# Side-chain replacements in a nanobody against a DUF4783 protein

The target is a DUF4783 domain-containing protein from *Fibrella aquatilis*, possibly just one domain of it: MLLITLPSLTLDNDINVLIISSVKAGKAAPLATYFDKQIELKIDALQVDYTTVSARQAELILGTFFRKYPPYRFEYIYKGGSGNLLYRTGSYYTGEDHYQVYVLMHRRADKRVVIHSLQFRKA

The starting nanobody, numbered sequentially along its chain, is: DVQLQASGGGSVQAGGSLRLSCVASQNISKFNLLGWYRQVPGSQRERVALIAVDATLLAGSVEGRFTISRDNAKNSIYLQMNNLKPEDSAVYYCRAMSRDSYWGQGTQVTVSS

Computed backbone of the complex, before any changes:
Amino acid sequence: MLLITLPSLTLDNDINVLIISSVKAGKAAPLATYFDKQIELKIDALQVDYTTVSARQAELILGTFFRKYPPYRFEYIYKGGSGNLLYRTGSYYTGEDHYQVYVLMHRRADKRVVIHSLQFRKA
Amino acid sequence: DVQLQASGGGSVQAGGSLRLSCVASQNISKFNLLGWYRQVPGSQRERVALIAVDATLLAGSVEGRFTISRDNAKNSIYLQMNNLKPEDSAVYYCRAMSRDSYWGQGTQVTVSS
């Protein structure tokens, strides 16, 4: 009964699969498909801390990060949210470094989910 | 804007095989997630097989029996179903997703014991 009445959980699960697969592959373009027009972007390794940046610039910066710090392991840790806000965290491993990944998403009125904030913080 | 046409369903005896096809009206190379889902009346639509970015994922219940594939030149997604069981009976839906999500109309698979 609960699972039948929550089609948004199905969409959330598939978006999670796409996020995990994109990060594990080190591919920015699939992930950037879900960027809002402007997002918050923080990447400690690149000293990037933009409150707002365009989706295209965010994709390019993230692509640079993935190429310079390629992932060998990504572990999805936490899924949360309230109302139209969806929050995801994971652990990103590259070389001898570890980054905590934070993804904040917003469900729009048309039911599309967009990434509003993406952060790679040095653990 | 993107239409998906699913076909290949039918009735088969347990242990048999079917191949489902899904033809897209546009180039499927632009989608980040392609997949097959199934639904039994009164249940939530469940994931069967996905191609997501560089990864292929299968539901545990079909692992070793089902194979998902794509043919970009034919704008087509396939599900090869071998060693079918009565619990595989469902309507099978294909999906293509990038920013937007598109669903096929479904094709019925019925497996008799």

All structures and binding effects here are computed rather than measured.

## R95N

In the parent sequence, meaning the best design so far, CDR3 residue R95 forms a salt bridge with the target's helical D14. With R95N, predicted binding regresses sharply. No reliable binding arrangement emerges. Asparagine is short and neutral, so losing the charge pairing is a likely cause.

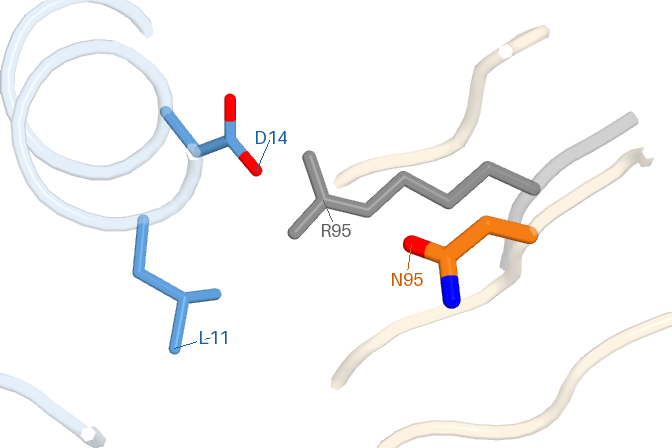
R95N is shown with target L11 and D14, with the old side chain gray, the new one orange and target residues blue. Throughout, dashed lines are the polar contacts of just the one model drawn; only those that persist from model to model count as bonds in the text.

## R99W

The binder's R99, in CDR3, lies near another positive charge, target R108. R99W gives a much worse predicted binder. Its placement on the target is uncertain, so contacts cannot explain the loss, but removing an apparent repulsion is evidently no guarantee of improvement.

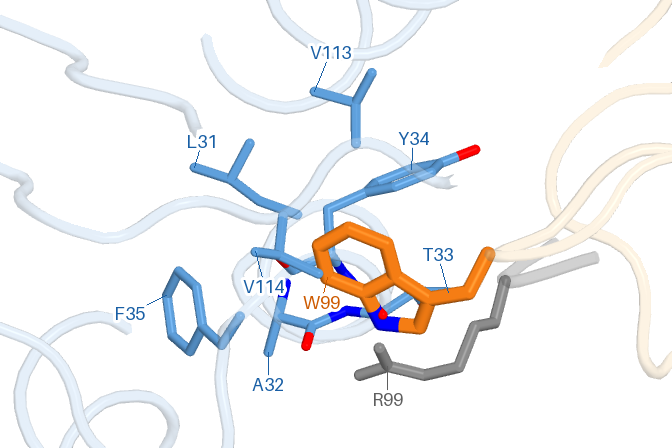
R99W, laid onto the parent's pose, is shown with target residues L31 to F35, V113 and V114.

## S98K

CDR3 residue S98 makes a backbone hydrogen bond with target Y34. As a result of S98K, predicted affinity increases. Lysine keeps that bond and rests against target T33, while binder N32 gains a hydrogen bond to Y34 and binder L57 meets target V17. The longer side chain may help seat the neighboring loops. This variant becomes the parent sequence.

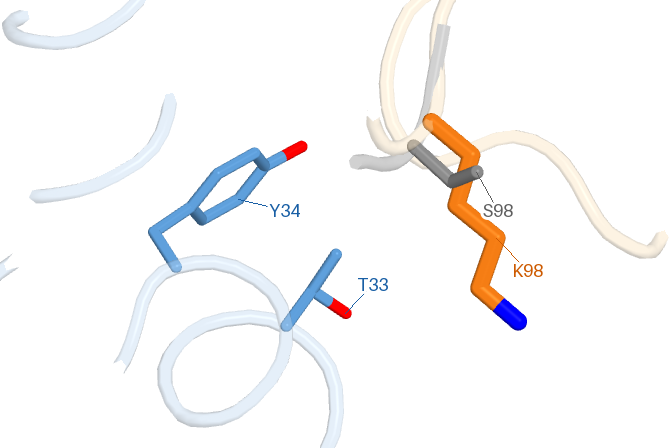
S98K is shown with target T33 and Y34.

## K30R

The binder's K30, in CDR1, makes no lasting contact with the target. K30R leaves modelled binding essentially as is. Arginine finds no partner either, which probably explains the indifference. The parent keeps lysine.

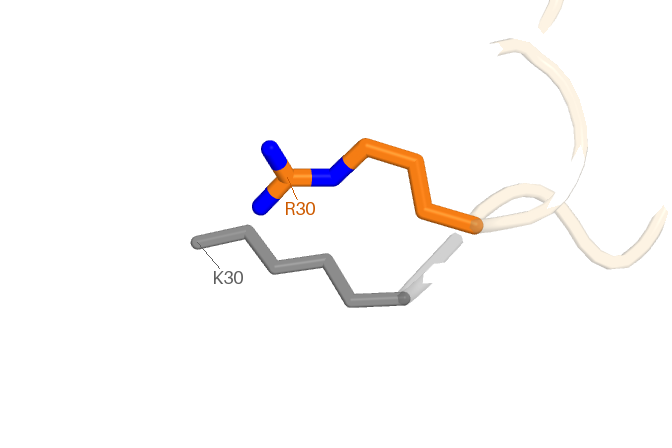
K30R is shown with no target residue near enough to draw.

## L33I

CDR1 residue L33 lies against target D14 and L18. L33I is a large predicted step back from the parent sequence. Isoleucine touches the same residues, but binder D54 loses its packing against target A25 and K27. Branching closer to the backbone may shift how the nanobody sits.

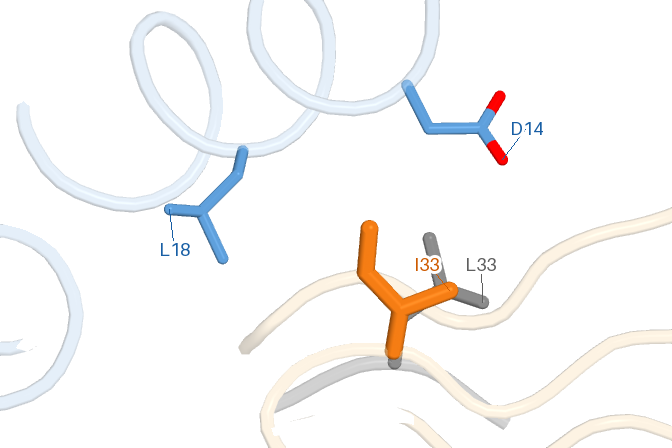
L33I is shown with target D14 and L18.

## A55M

CDR2 residue A55 only grazes target S21. A55M brings no real change in predicted binding. Methionine settles against S21, but binder V53 loses contact with target S22, binder D54 loses packing against target K27, and binder R99 nears the like-charged target R112. Gains and losses may cancel, and the parent stands.

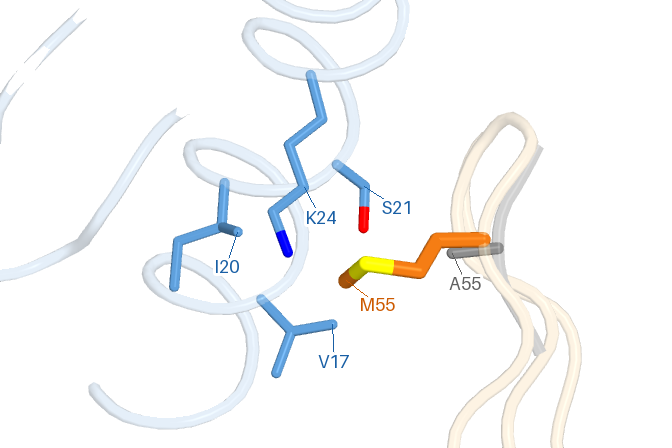
A55M is shown with target V17, I20, S21 and K24.

## V53Q + D54Y + R95Y

In CDR2, V53 contacts target S21, S22 and P30, while D54 lies against target A25 and forms a salt bridge with K27 in a target loop. Binder R95 pairs with target D14. With all three replaced, predicted affinity falls steeply. No dependable complex is modelled. Removing the charged partners of D14 and K27 could be responsible, though the individual effects cannot be separated.

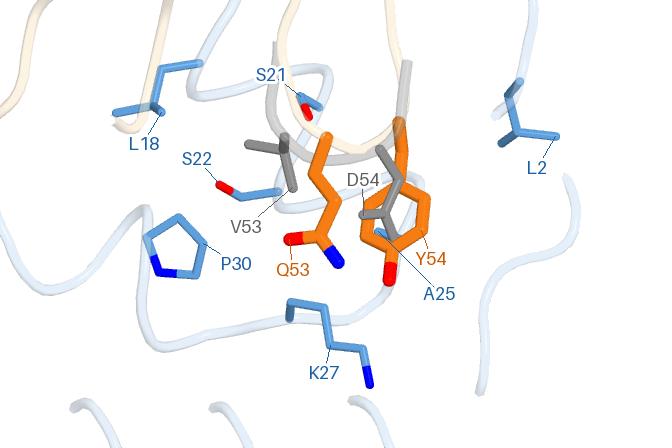
V53Q and D54Y are shown with target residues including S21, S22, A25, K27 and P30.

## N32Y + V53T + L58W

CDR1 residue N32 touches target L18 and P30 and hydrogen-bonds to T33 and Y34. In CDR2, V53 meets target S21, S22 and P30, while L58 has no regular partner. Together, the replacements greatly weaken predicted binding.

Tyrosine lacks the asparagine's hydrogen bonds, threonine gives up P30 while gaining K27 contact and a hydrogen bond to S22, and tryptophan stays unengaged. Binder L33 also loses target L18. The missing hydrogen bonds are a plausible cause, but an unproven one.

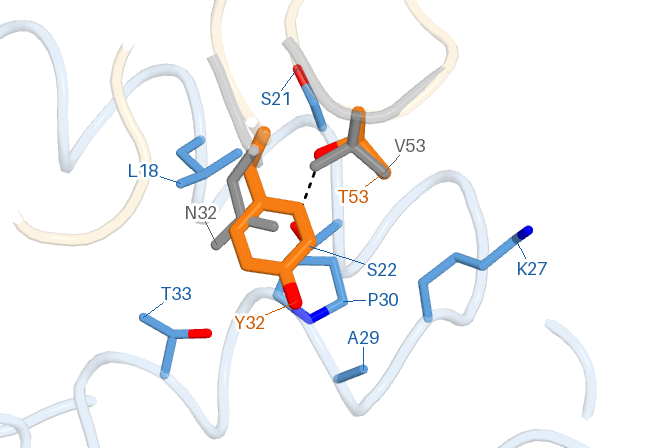
V53T and N32Y are shown with target residues including L18, S22, K27, P30 and T33.

## K30R + A55M + R95K

Binder K30 has no stable partner, A55 brushes target S21, and R95 pairs with target D14. This variant is a predicted improvement on the parent sequence. Lysine preserves the salt bridge, methionine covers target I20 and S21, and R30 remains unengaged. Binder L50 now meets target V17, while binder V53 loses target S22.

K30R and A55M were each neutral alone, which points toward R95K, perhaps because lysine fits better beside D14. The replacements may also depend on one another. All three are carried forward.

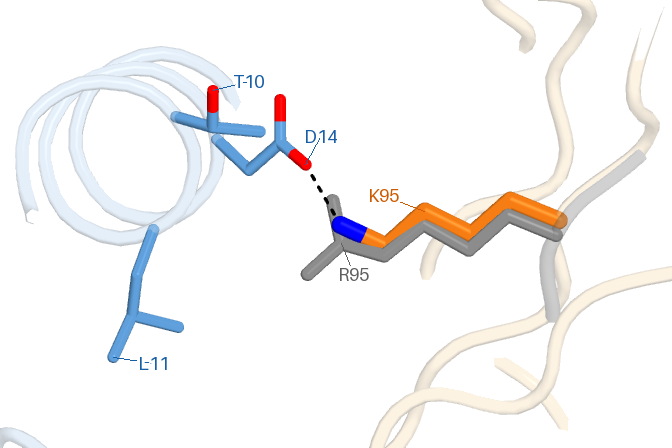
R95K is shown with target T10, L11 and D14.

## K98Y

Binder K98 rests against target T33 and makes a backbone hydrogen bond with Y34. K98Y gives a binder predicted to be about as good. Tyrosine preserves both interactions, suggesting that the positive charge is dispensable here. The parent retains lysine.

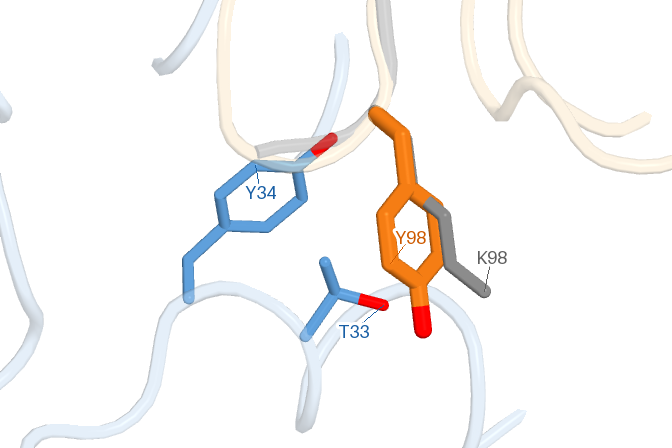
K98Y is shown with target T33 and Y34.

## L50V

CDR2 residue L50 sits against V17 on the target helix. As a result of L50V, computed affinity rises. Valine only skims V17, and binder K98 loses its contact with target T33, so the contacts do not explain the gain. A smaller side chain may ease crowding. L50V joins the parent sequence.

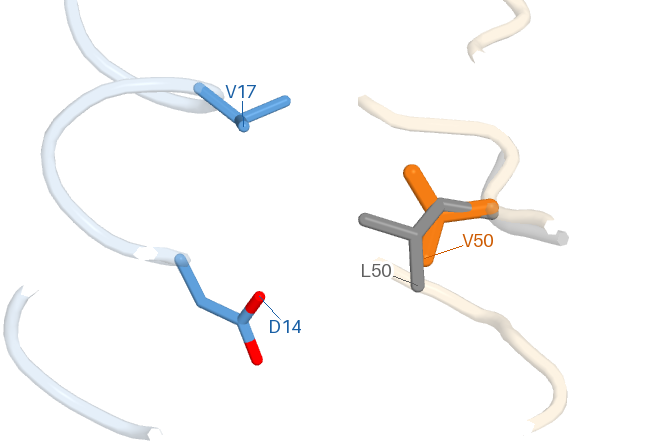
L50V is shown with target D14 and V17.

## L33V + K95R + D100N

Binder L33 contacts target D14 and L18, K95 pairs with D14, and CDR3 residue D100 forms a salt bridge with R112 on a target strand. The combination severely weakens modelled binding. Arginine maintains the D14 pairing, but valine falls out of contact, asparagine hardly reaches R112, and binder M97 loses target L18. Poorer hydrophobic cover and the lost salt bridge may both contribute.

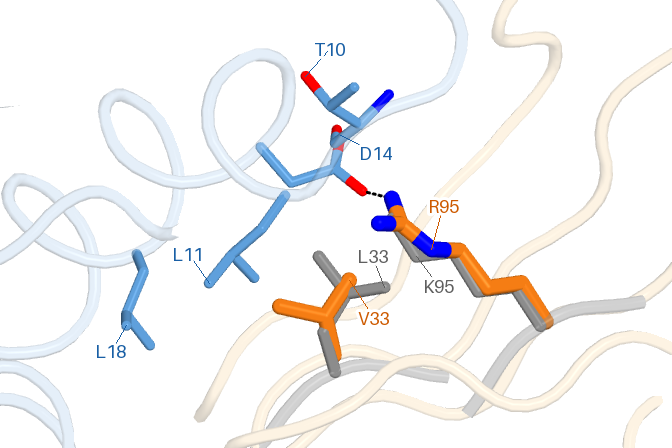
K95R and L33V are shown with target T10, L11, D14 and L18.

## L33I + K95R + K98N

Here L33 and K95 are replaced alongside K98, whose backbone bond is to target Y34. Predicted binding drops far below that of the parent sequence. That bond and the D14 salt bridge survive, but binder I33 and M97 lack contact with target L18. Binder N32 also loses target Y34, and binder D54 loses target A25. L33I is a likely contributor, given its earlier effect alone.

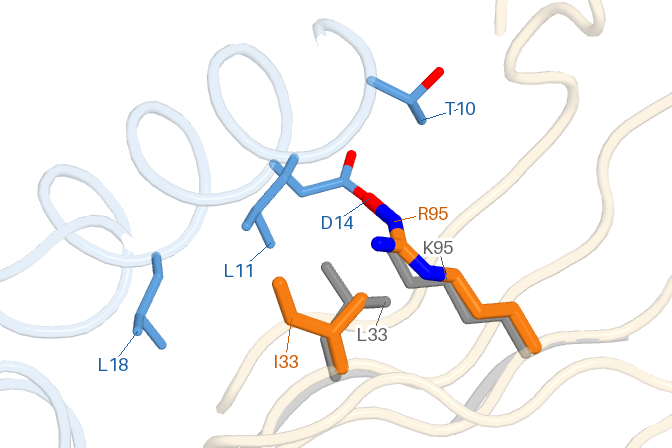
K95R and L33I are shown with target T10, L11, D14 and L18.

## T56I

CDR2 residue T56 has no persistent contact with the target. T56I makes no appreciable difference to predicted binding. Isoleucine is equally unengaged, so its added hydrophobicity presumably has nothing to act on. The parent stands.

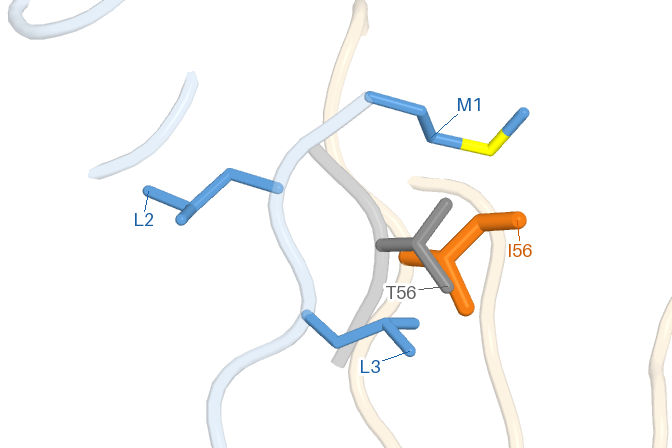
T56I is shown with target M1, L2 and L3.

## L58Y

The binder's L58 likewise lies outside the interface. After L58Y, predicted affinity holds. The aromatic ring finds no target surface, which probably accounts for the result, and the parent keeps leucine.

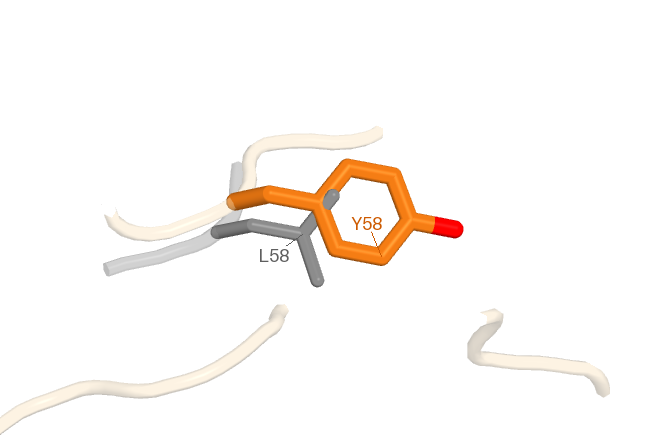
L58Y is shown with no target residue within drawing range.

## L57V

CDR2 residue L57 leans on target V17. L57V leaves computed binding about where it was. The shorter valine makes only glancing contact, suggesting that this interaction contributes little. The replacement is not adopted.

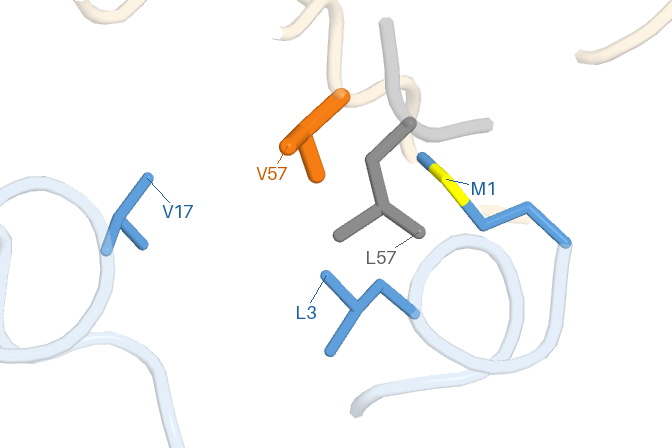
L57V is shown with target M1, L3 and V17.

## V53W + M97L + R99W

Binder V53 touches target S21 and P30, while in CDR3, M97 meets target L18 and R99 now lies against target R112. The variant is a major predicted regression from the parent sequence.

W53 contacts target L18, P30 and Y34 and hydrogen-bonds to S22 and the L18 backbone. L97 shifts to target L11, and W99 spreads over target T33, Y34 and R112. Meanwhile, binder N32 loses target P30 and its hydrogen bond to T33, and binder A52 loses its backbone bond with target S21. The bulky rings may gain their contacts by displacing better ones, though no single replacement can be blamed.

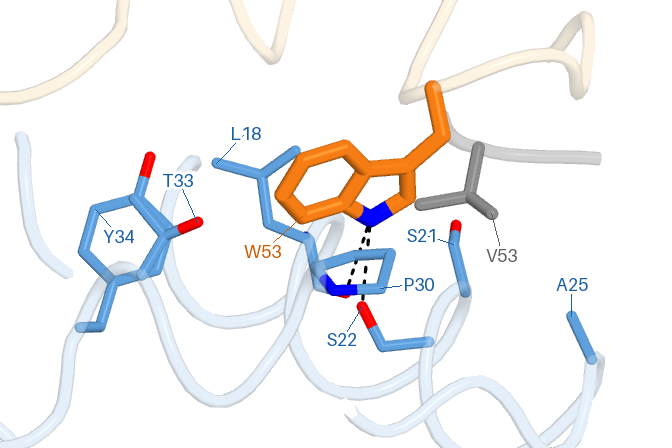
V53W is shown with target residues including L18, S21, S22, P30 and Y34.

## The resulting design

The best design carries K30R + L50V + A55M + R95K + S98K and is predicted, with a confidently modelled interface, to bind far better than the starting nanobody.

Its sequence is: DVQLQASGGGSVQAGGSLRLSCVASQNISRFNLLGWYRQVPGSQRERVAVIAVDMTLLAGSVEGRFTISRDNAKNSIYLQMNNLKPEDSAVYYCKAMKRDSYWGQGTQVTVSS

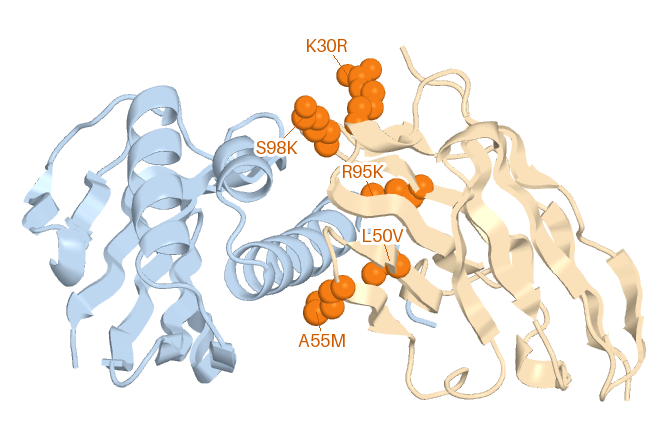
The final complex is shown with the target pale blue, the binder pale orange and the replaced side chains as orange spheres.

## What this target wants from a binder

The predictions favor a binder that pairs with the target's charges. Target D14 takes a positive side chain at binder position 95, lysine in the best design, supported by a salt bridge from framework R47 and a hydrogen bond from framework Y37. Binder D54 and D100 supply acidic partners for target K27 and R112, although neither was replaced alone.

Along the target helix, the models favor well-fitted nonpolar side chains: L33 and M97 against L18, V53 against S21 and P30, M55 over I20 and S21, and the small V50 near V17. Binder N32 provides polar contacts to target T33 and Y34. Position 98 bonds to Y34 through the backbone, and lysine and tyrosine serve about equally there.

The predictions argue against neutralizing position 95, putting isoleucine or valine at 33, or placing tryptophan at 99. Every variant replacing V53 also fares poorly, though always alongside other changes. The single replacements tried at binder positions 30, 56, 57 and 58 offer no predicted gain.